The target is a GNAT family acetyltransferase from Seinonella peptonophila.

Target sequence: MRLRSVQEHPEAFIPTIEELDDQKYMEMTVRIKPTDLSWFLGAFENGELVGAMSWKREEPAKLQHKSHIYGVYVVPEARRKGIGRALLEHLISRVKKVAGVEQILLTVANSNPAKSLYLQCGFISYGYEKKSLKIGEAYVDGVLMVLFLKD

Starting minibinder: SLLVVVPEKDNFLAVKPVQEKSNGKKKKRKLYIFAFDAMTPDLVEKHIELAEKLLEEADEELRKALKGLIRELRQVLERMRKNGFNPFYALFQ

Backbone model:
């Protein structure tokens, strides 16, 4: 098992590994291992949660090449500071390491400015879902987007 | 510029941020990204326990991030037990 830290990049490098208790650190790492089925990502700045993103793989065997992004949120005061991009790029990097996953799907409100971020990261639109959500008496249309993970 | 500090593997990793030099460099924003499985209350409790153990050896900036993570996970756990919410849908409602 190797440790890395990230400086300006999604990958992490650990500049000084001898500053850690390797035995204790390895034991803790092994005890809590996220599955290849779902994750929650939380981004913290100065001890405050500033963004979150969720990922879930399709469970039926014939659908397990597909996965979804849910619950994307960046706090208003942290928007346009690269938080959403950092979360998304990190999530995509992790999903590429999951064997057998070929797609990341999401639905984004048509009016949501995050749509441009998804396009910039290689997502493409494959559909438009009128009245995708009903919130009280109002409706929100959704754009159906997909990222194919192979080149 | 944004400095992103993330776990390298599938688990929590304690990563040491690049130390800022106060005399000759502009202070960098540091962003800590944690990844975890929060599908059940038991998993949320296990992640809280790990984060609490990491506090014992963390530097000041990682301690701030871990305390923030623990606070948020405790709120998620409370909501799961009171309302039966899945954390993927309830965290920012």
């Amino acid at each position: 098992m190797r440790l890395r830290s990230v400086q300006e990049h999604p990958e992490a490098f650990i500049p000084t590994i001898e500053e850690l208790d390797d035995q204790k650190y390895m034991e803790m790492t092994v005890r809590i291992k996220p599955t290849d089925l779902s994750w929650f990502l939380g981004a913290f700045e100065n001890g405050e949660l500033v963004g979150a993103m969720s990922w879930k793989r399709e469970e039926p065997a014939k659908l397990q090449h597909k996965s979804h992004i849910y619950g994307v949120y960046v706090v208003p005061e942290a928007r346009r500071k690269g938080i959403g991009r950092a979360l998304l790029e990190h999530l995509i990097s992790r999903v590429k390491k999951v064997a057998g996953v070929e797609q990341i799907l999401l639905t984004v409100a048509n009016s949501n400015p995050a749509k441009s971020l998804y396009l910039q990261c290689g997502f493409i639109s494959y559909g438009y879902e009128k009245k995708s959500l009903k919130i009280g008496e109002a409706y929100v249309d959704g754009v159906l987007m997909v990222l194919f993970l192979k080149d | 510029s944004l400095l992103v500090v993330v776990p390298e593997k599938d688990n929590f990793l304690a990563v040491k941020p690049v130390q800022e030099k106060s005399n000759g460099k502009k202070k960098k924003r540091k962003l800590y990204i944690f990844a975890f499985d929060a599908m059940t209350p038991d998993l949320v409790e296990k992640h809280i326990e790990l984060a609490e153990k990491l506090l014992e050896e963390a530097d000041e900036e990682l301690r701030k991030a871990l305390k923030g993570l623990i606070r948020e996970l405790r709120q998620v756990l409370e909501r799961m037990r009171k309302n039966g919410f899945n954390p993927f849908y309830a965290l920012f409602q």

All structures and binding effects here are computed estimates that would need checking by experiment.

## Mutant 1

Glu20 to Arg with Ala35 to Glu scores below the starting design. Binder position 20 has no stable partner either way. Ala35, on the binder's second strand, rests against target Leu41 and Arg94. Glutamate keeps both, reaches target Trp39 and forms a salt bridge with Arg94. However, the binder docks differently, so the larger, charged side chain may not fit the original arrangement.

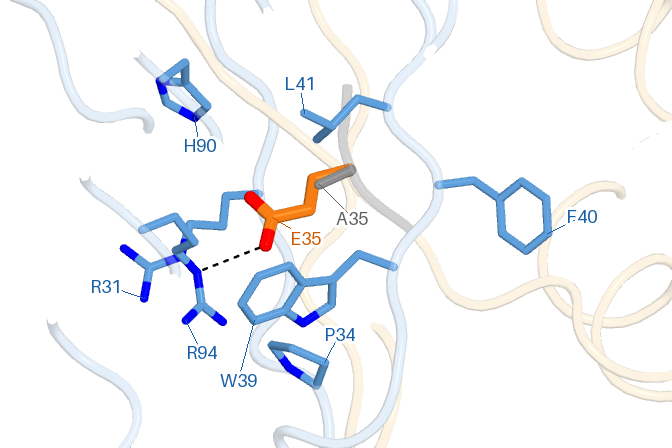
Ala35 to Glu near target Trp39, Leu41 and Arg94, with the old side chain gray, the new one orange and target residues blue. Each close-up shows one of several predicted models, with close polar atoms joined by dashes; the text counts only contacts that most of the models share.

## Mutant 2

With Phe34 to Ile, Phe36 to Leu and Phe92 to Met, predicted binding is greatly reduced, and no reliable complex emerges. Originally, binder Phe34 and Phe36 hydrogen-bond backbone to backbone with target Gly42 and Phe40, and lie against its Phe44 and Phe40. Binder Phe92 covers target Leu49, Ala52 and Tyr73. All the replacements are hydrophobic, which suggests that ring shape or size matters at one or more of these sites.

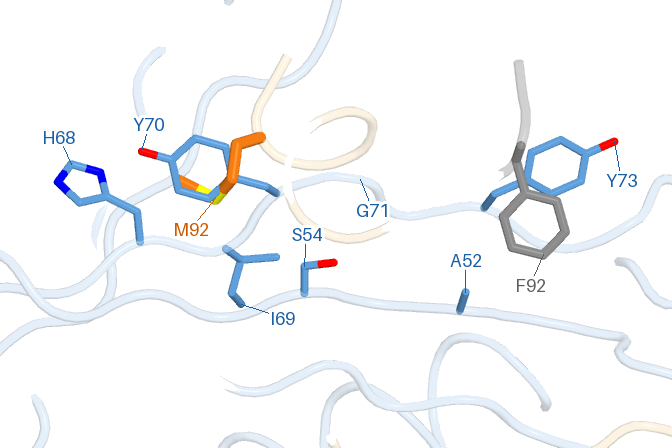
Phe92 to Met near target Ala52, Tyr70 and Tyr73.

## Mutant 3

Lys16 to Tyr plus Ala35 to Glu is predicted to be damaging. On the binder's first strand, Tyr16 reaches target His90, where lysine had no lasting contact. Glu35 again pairs with target Arg94 and also hydrogen-bonds to His90 as the binder shifts. These gains don't explain the result; one possibility is that stripping water from the carboxylate costs more than its bonds repay.

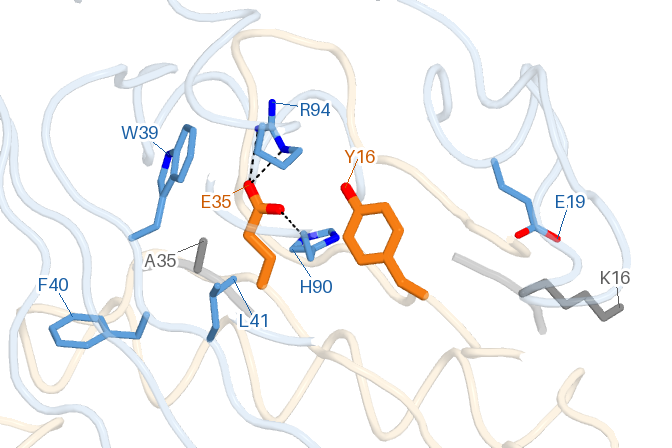
Ala35 to Glu and Lys16 to Tyr near target Leu41, His90 and Arg94.

## Mutant 4

The modelled interface deteriorates sharply with Lys28 to Arg and Phe36 to Leu. The binder can no longer be placed with confidence. Its loop residue Lys28 had no persistent contact, and arginine preserves the charge, so the likelier cause is losing the aromatic ring that sat against target Phe40.

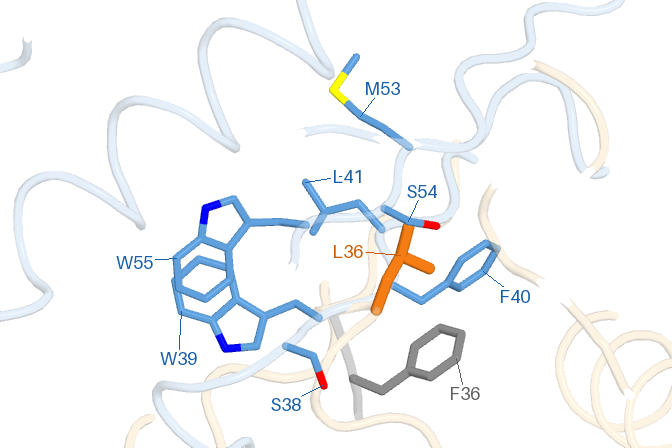
Phe36 to Leu near target Trp39, Phe40 and Leu41.

## Mutant 5

The combination of Tyr32 to Arg, Phe34 to Val and Arg71 to Val scores far below the start, leaving the binding mode uncertain. Binder Tyr32 and Phe34 paired with the target backbone at Phe44 and Gly42. Arg71, on the binder's second helix, bonded to the backbone of target Gly47 and formed a salt bridge with Glu48. Valine cannot replace those polar interactions, but the strand substitutions could matter just as much.

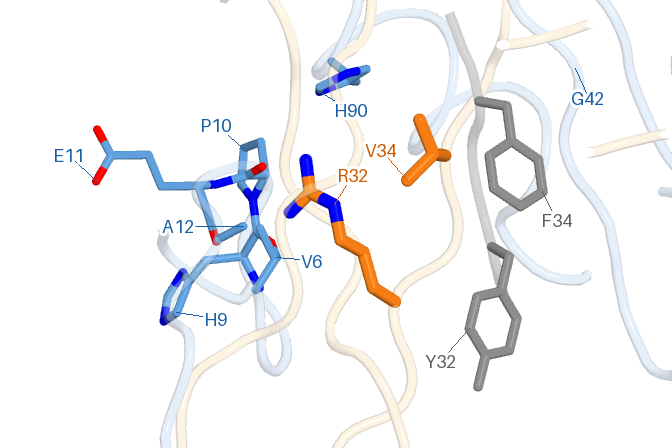
Phe34 to Val and Tyr32 to Arg, with target residues including Gly42 and His90.

## Mutant 6

Leu31 to Gln with Phe92 to Leu is predicted to be severely damaging. There is no dependable structure to inspect, but binder Leu31 previously nestled against target Ala43 and Ile83, a nonpolar patch that probably suits an amide poorly. Losing the ring at binder position 92 may contribute too.

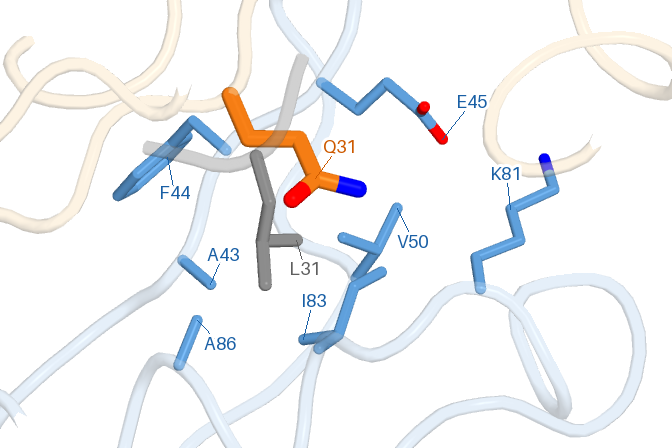
Leu31 to Gln near target Ala43, Val50 and Ile83.

## Mutant 7

Predicted binding is reduced by Glu8 to Arg and Glu72 to Asp. Binder position 8 stays unengaged. Glu72, on the second helix, lies along target Phe44 and Leu49, whereas the shorter aspartate only grazes them, so reach may matter here. The binder shifts and brings its Ala14 and Lys16 against target His90, apparently without compensating.

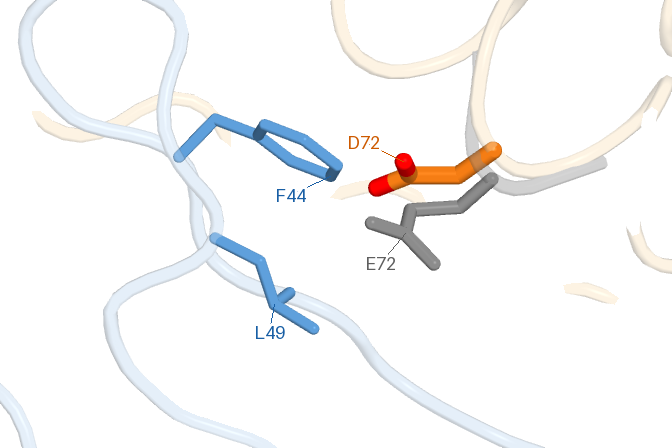
Glu72 to Asp beside target Phe44 and Leu49.

## Mutant 8

With Leu2 to Glu and Glu20 to Arg, the modelled interface improves, and this becomes the working design. Binder Leu2 only brushed the target around Lys81 and Ile83, and neither new side chain finds a regular partner. As the binder shifts, its Ala38 meets target Phe40 and its Phe88 meets Lys56, while its Ile33 and Ala35 lose Ala86 and Leu41, respectively. The benefit may be indirect; the contacts don't clearly explain it.

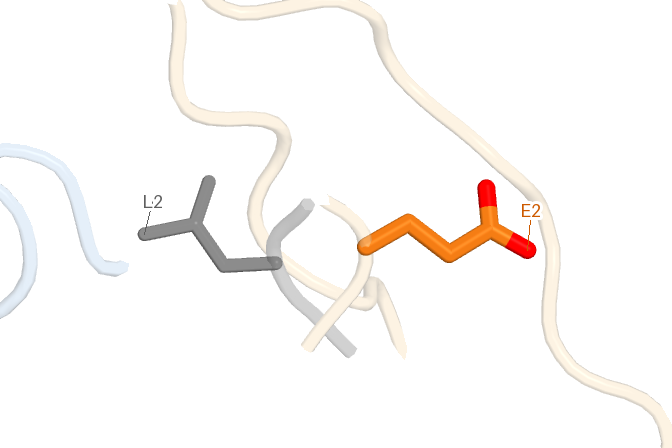
Leu2 to Glu, with no target residue near enough to draw.

## Mutant 9

Adding Ala14 to Lys, Glu61 to Asp and Phe88 to Asp leaves predicted binding essentially unchanged, and none is kept. Binder positions 14 and 61 have no firm contacts before or after. Phe88 lay against target Ser38, Phe40, Ser54 and Lys56, while aspartate merely skims Tyr70. Binder Leu91 moves from target Phe40 to Leu49 and Ala52, so loop repacking may offset the loss.

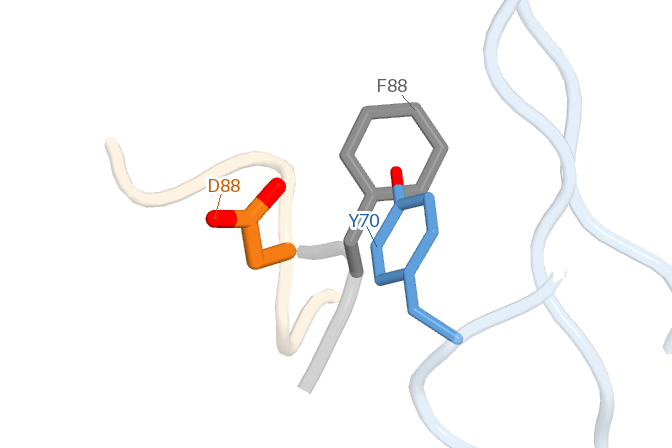
Phe88 to Asp near target Tyr70.

## Mutant 10

Tyr32 to Phe with Phe88 to Glu is predicted to be tolerated, scoring about level with the working design, which stays as it is. Binder Phe32 retains the backbone hydrogen bond to target Phe44, which needs no hydroxyl. Glu88 makes only glancing contact with target Lys56 and Tyr70, while binder Asp10 gains a salt bridge to target Arg31. Again, the ring at 88 looks dispensable.

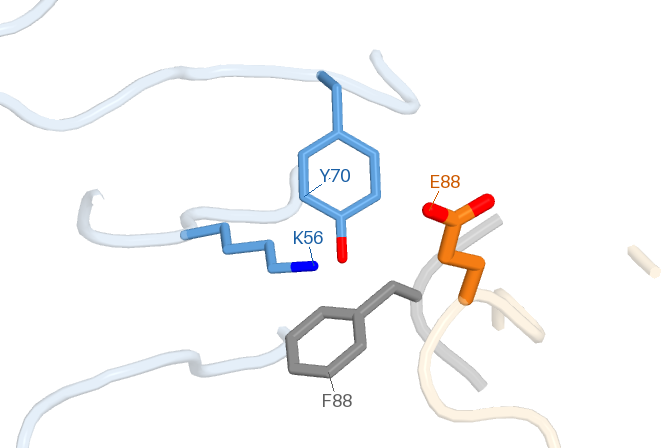
Phe88 to Glu near target Lys56 and Tyr70.

## Mutant 11

Together, Leu31 to Ile, Phe34 to Glu and Phe92 to Met score far below the working design and yield no trustworthy placement. Putting a charge where binder Phe34 met target Phe44 is a plausible cause. However, position 31 also changes shape beside target Ala43 and Ile83, as does position 92 beside Leu49 and Ala52.

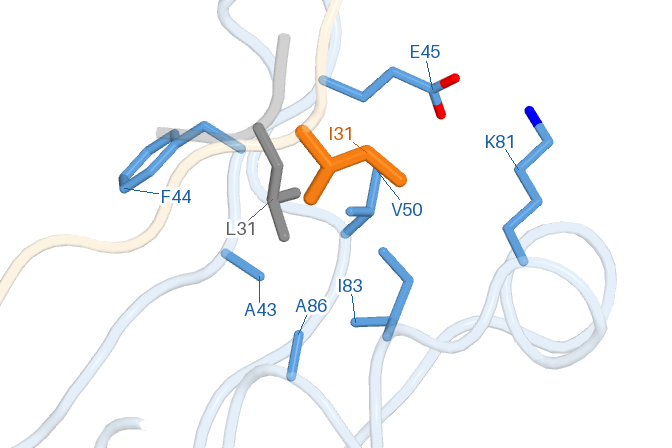
Leu31 to Ile near target Ala43 and Ile83.

## Mutant 12

Ala14 to Arg and Asn86 to Gln reduce predicted binding. Neither binder position engages the target consistently, before or after, so there is no direct explanation. The cost may come from an accompanying shift, in which binder Pro87 leaves target Phe40 and binder Phe88 leaves Ser38 and Lys56.

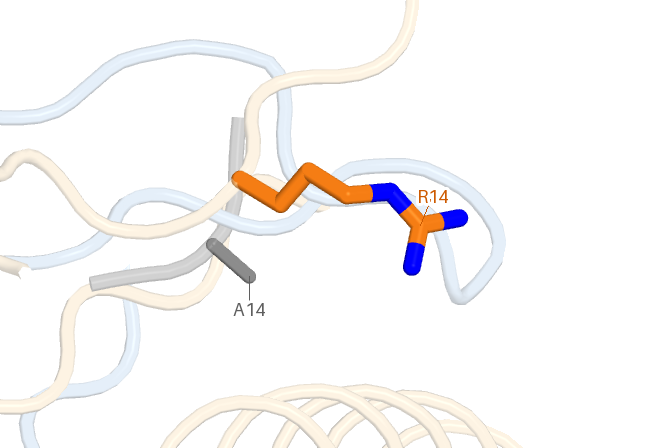
Ala14 to Arg, with no target residue close enough to show.

## Mutant 13

When Tyr32 to Phe is paired with Ala35 to Glu, the modelled interface deteriorates. Binder Phe32 keeps its backbone bond and touches target Met28. Where alanine met only target Arg94, Glu35 forms salt bridges with Arg31 and Arg94 and hydrogen bonds with His90 and the backbone of Val30 and Ile32. Meanwhile, binder Ile33 loses target Leu41 and Ala43. Since Phe32 was tolerated in mutant 10, glutamate is the stronger suspect, perhaps gaining polar bonds at the expense of the surrounding fit.

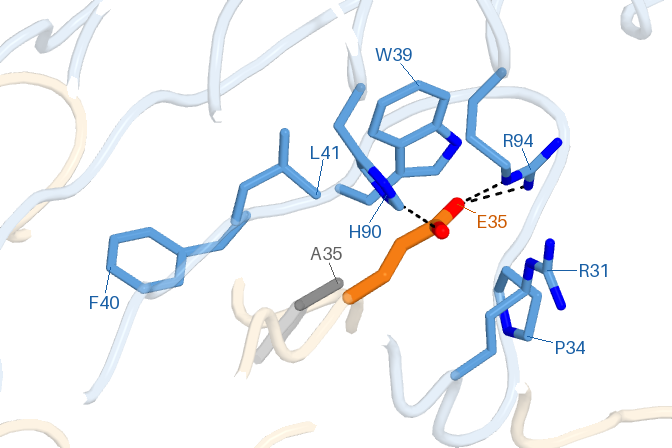
Ala35 to Glu near target Arg31, His90 and Arg94.

## Mutant 14

Asn11 to Trp, Met39 to Tyr and Phe92 to Glu are jointly predicted to be damaging. Binder Trp11 loses asparagine's faint contacts with target Pro34 and Arg94, while Tyr39 settles against target Ser38, which methionine only grazed. Glu92 gives up target Leu49 and Ala52. That nonpolar surface offers little to a carboxylate, which may explain the decline.

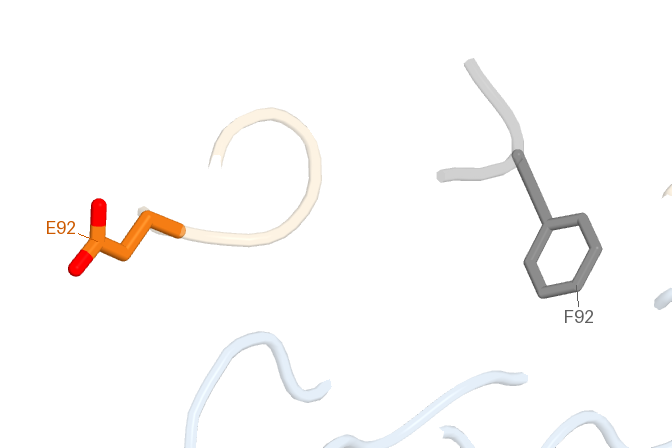
Phe92 to Glu, with no target residue within drawing range.

## Mutant 15

Predicted binding is improved by Lys16 to Tyr, Asp37 to Arg and Leu69 to Phe, and all three are kept. Unlike lysine, binder Tyr16 lies against target His90 and hydrogen-bonds to Arg94. Binder Asp37 touched only target Pro34; the longer arginine also reaches Thr35 and Trp39, and hydrogen-bonds to the Ser38 side chain and the backbone of Pro34 and Ser38. Binder Phe69 keeps leucine's contact with target Phe44, now using an aromatic ring. A shift also brings binder Phe12 onto target Thr35 and Trp39, though some contacts elsewhere are lost. No single substitution can be given the credit.

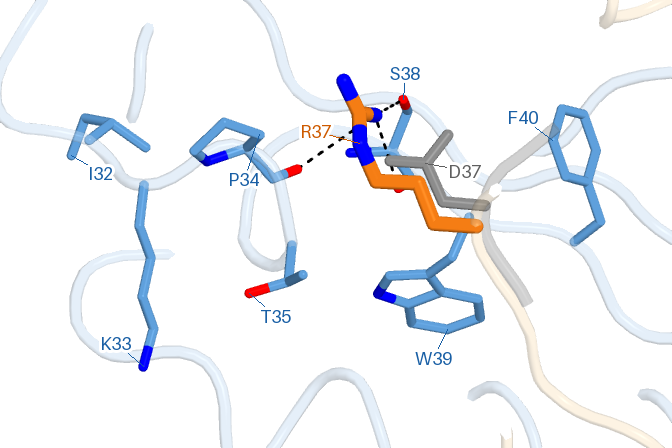
Asp37 to Arg near target Pro34, Thr35, Ser38 and Trp39.

## What the predictions favor

The best design is mutant 15, which scores far above the start and has a confidently modelled interface. It carries Leu2 to Glu, Lys16 to Tyr, Glu20 to Arg, Asp37 to Arg and Leu69 to Phe. In this complex, binder Arg20 forms a salt bridge with target Glu45 and a hydrogen bond to the backbone of Lys81.

Final sequence: SELVVVPEKDNFLAVYPVQRKSNGKKKKRKLYIFAFRAMTPDLVEKHIELAEKLLEEADEELRKALKGFIRELRQVLERMRKNGFNPFYALFQ

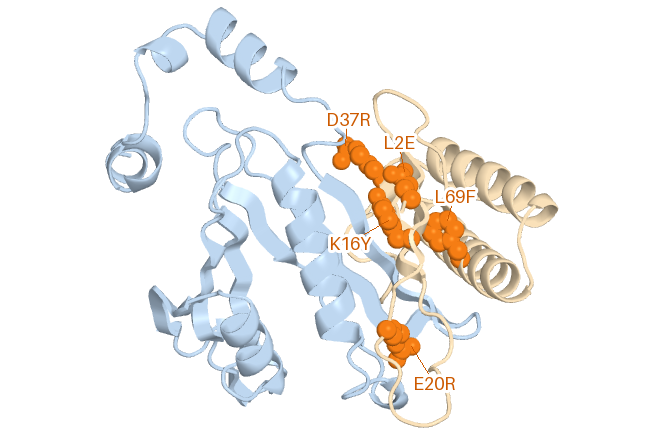
The final complex, with the target pale blue, the binder pale orange and side chains that differ from the start as orange spheres.

The predictions favor a binder strand whose residues 32, 34 and 36 pair with the target backbone at Phe44, Gly42 and Phe40. They favor phenylalanine at 34 and 36, with the clearest evidence at 36, and nonpolar side chains at 31, 33 and 92 facing target Ile83, Leu41 and Ala52, respectively.

Around that core, the preferred binder has tyrosine at 16 for target His90 and Arg94, arginine at 37 for the target's Pro34 to Trp39 stretch, and arginine at 71 for target Glu48. A large hydrophobic residue at 69 and a side chain with glutamate's reach at 72 cover target Phe44. Binder position 32 accepts phenylalanine, and 88 tolerates an acid.

The predictions disfavor replacing the binder's rings at 34, 36 and 92, altering Leu31 or shortening Glu72, although each was tested only alongside other substitutions. They also favor keeping alanine at 35: every mutant with glutamate there gains a salt bridge to target Arg94 and still scores below its parent.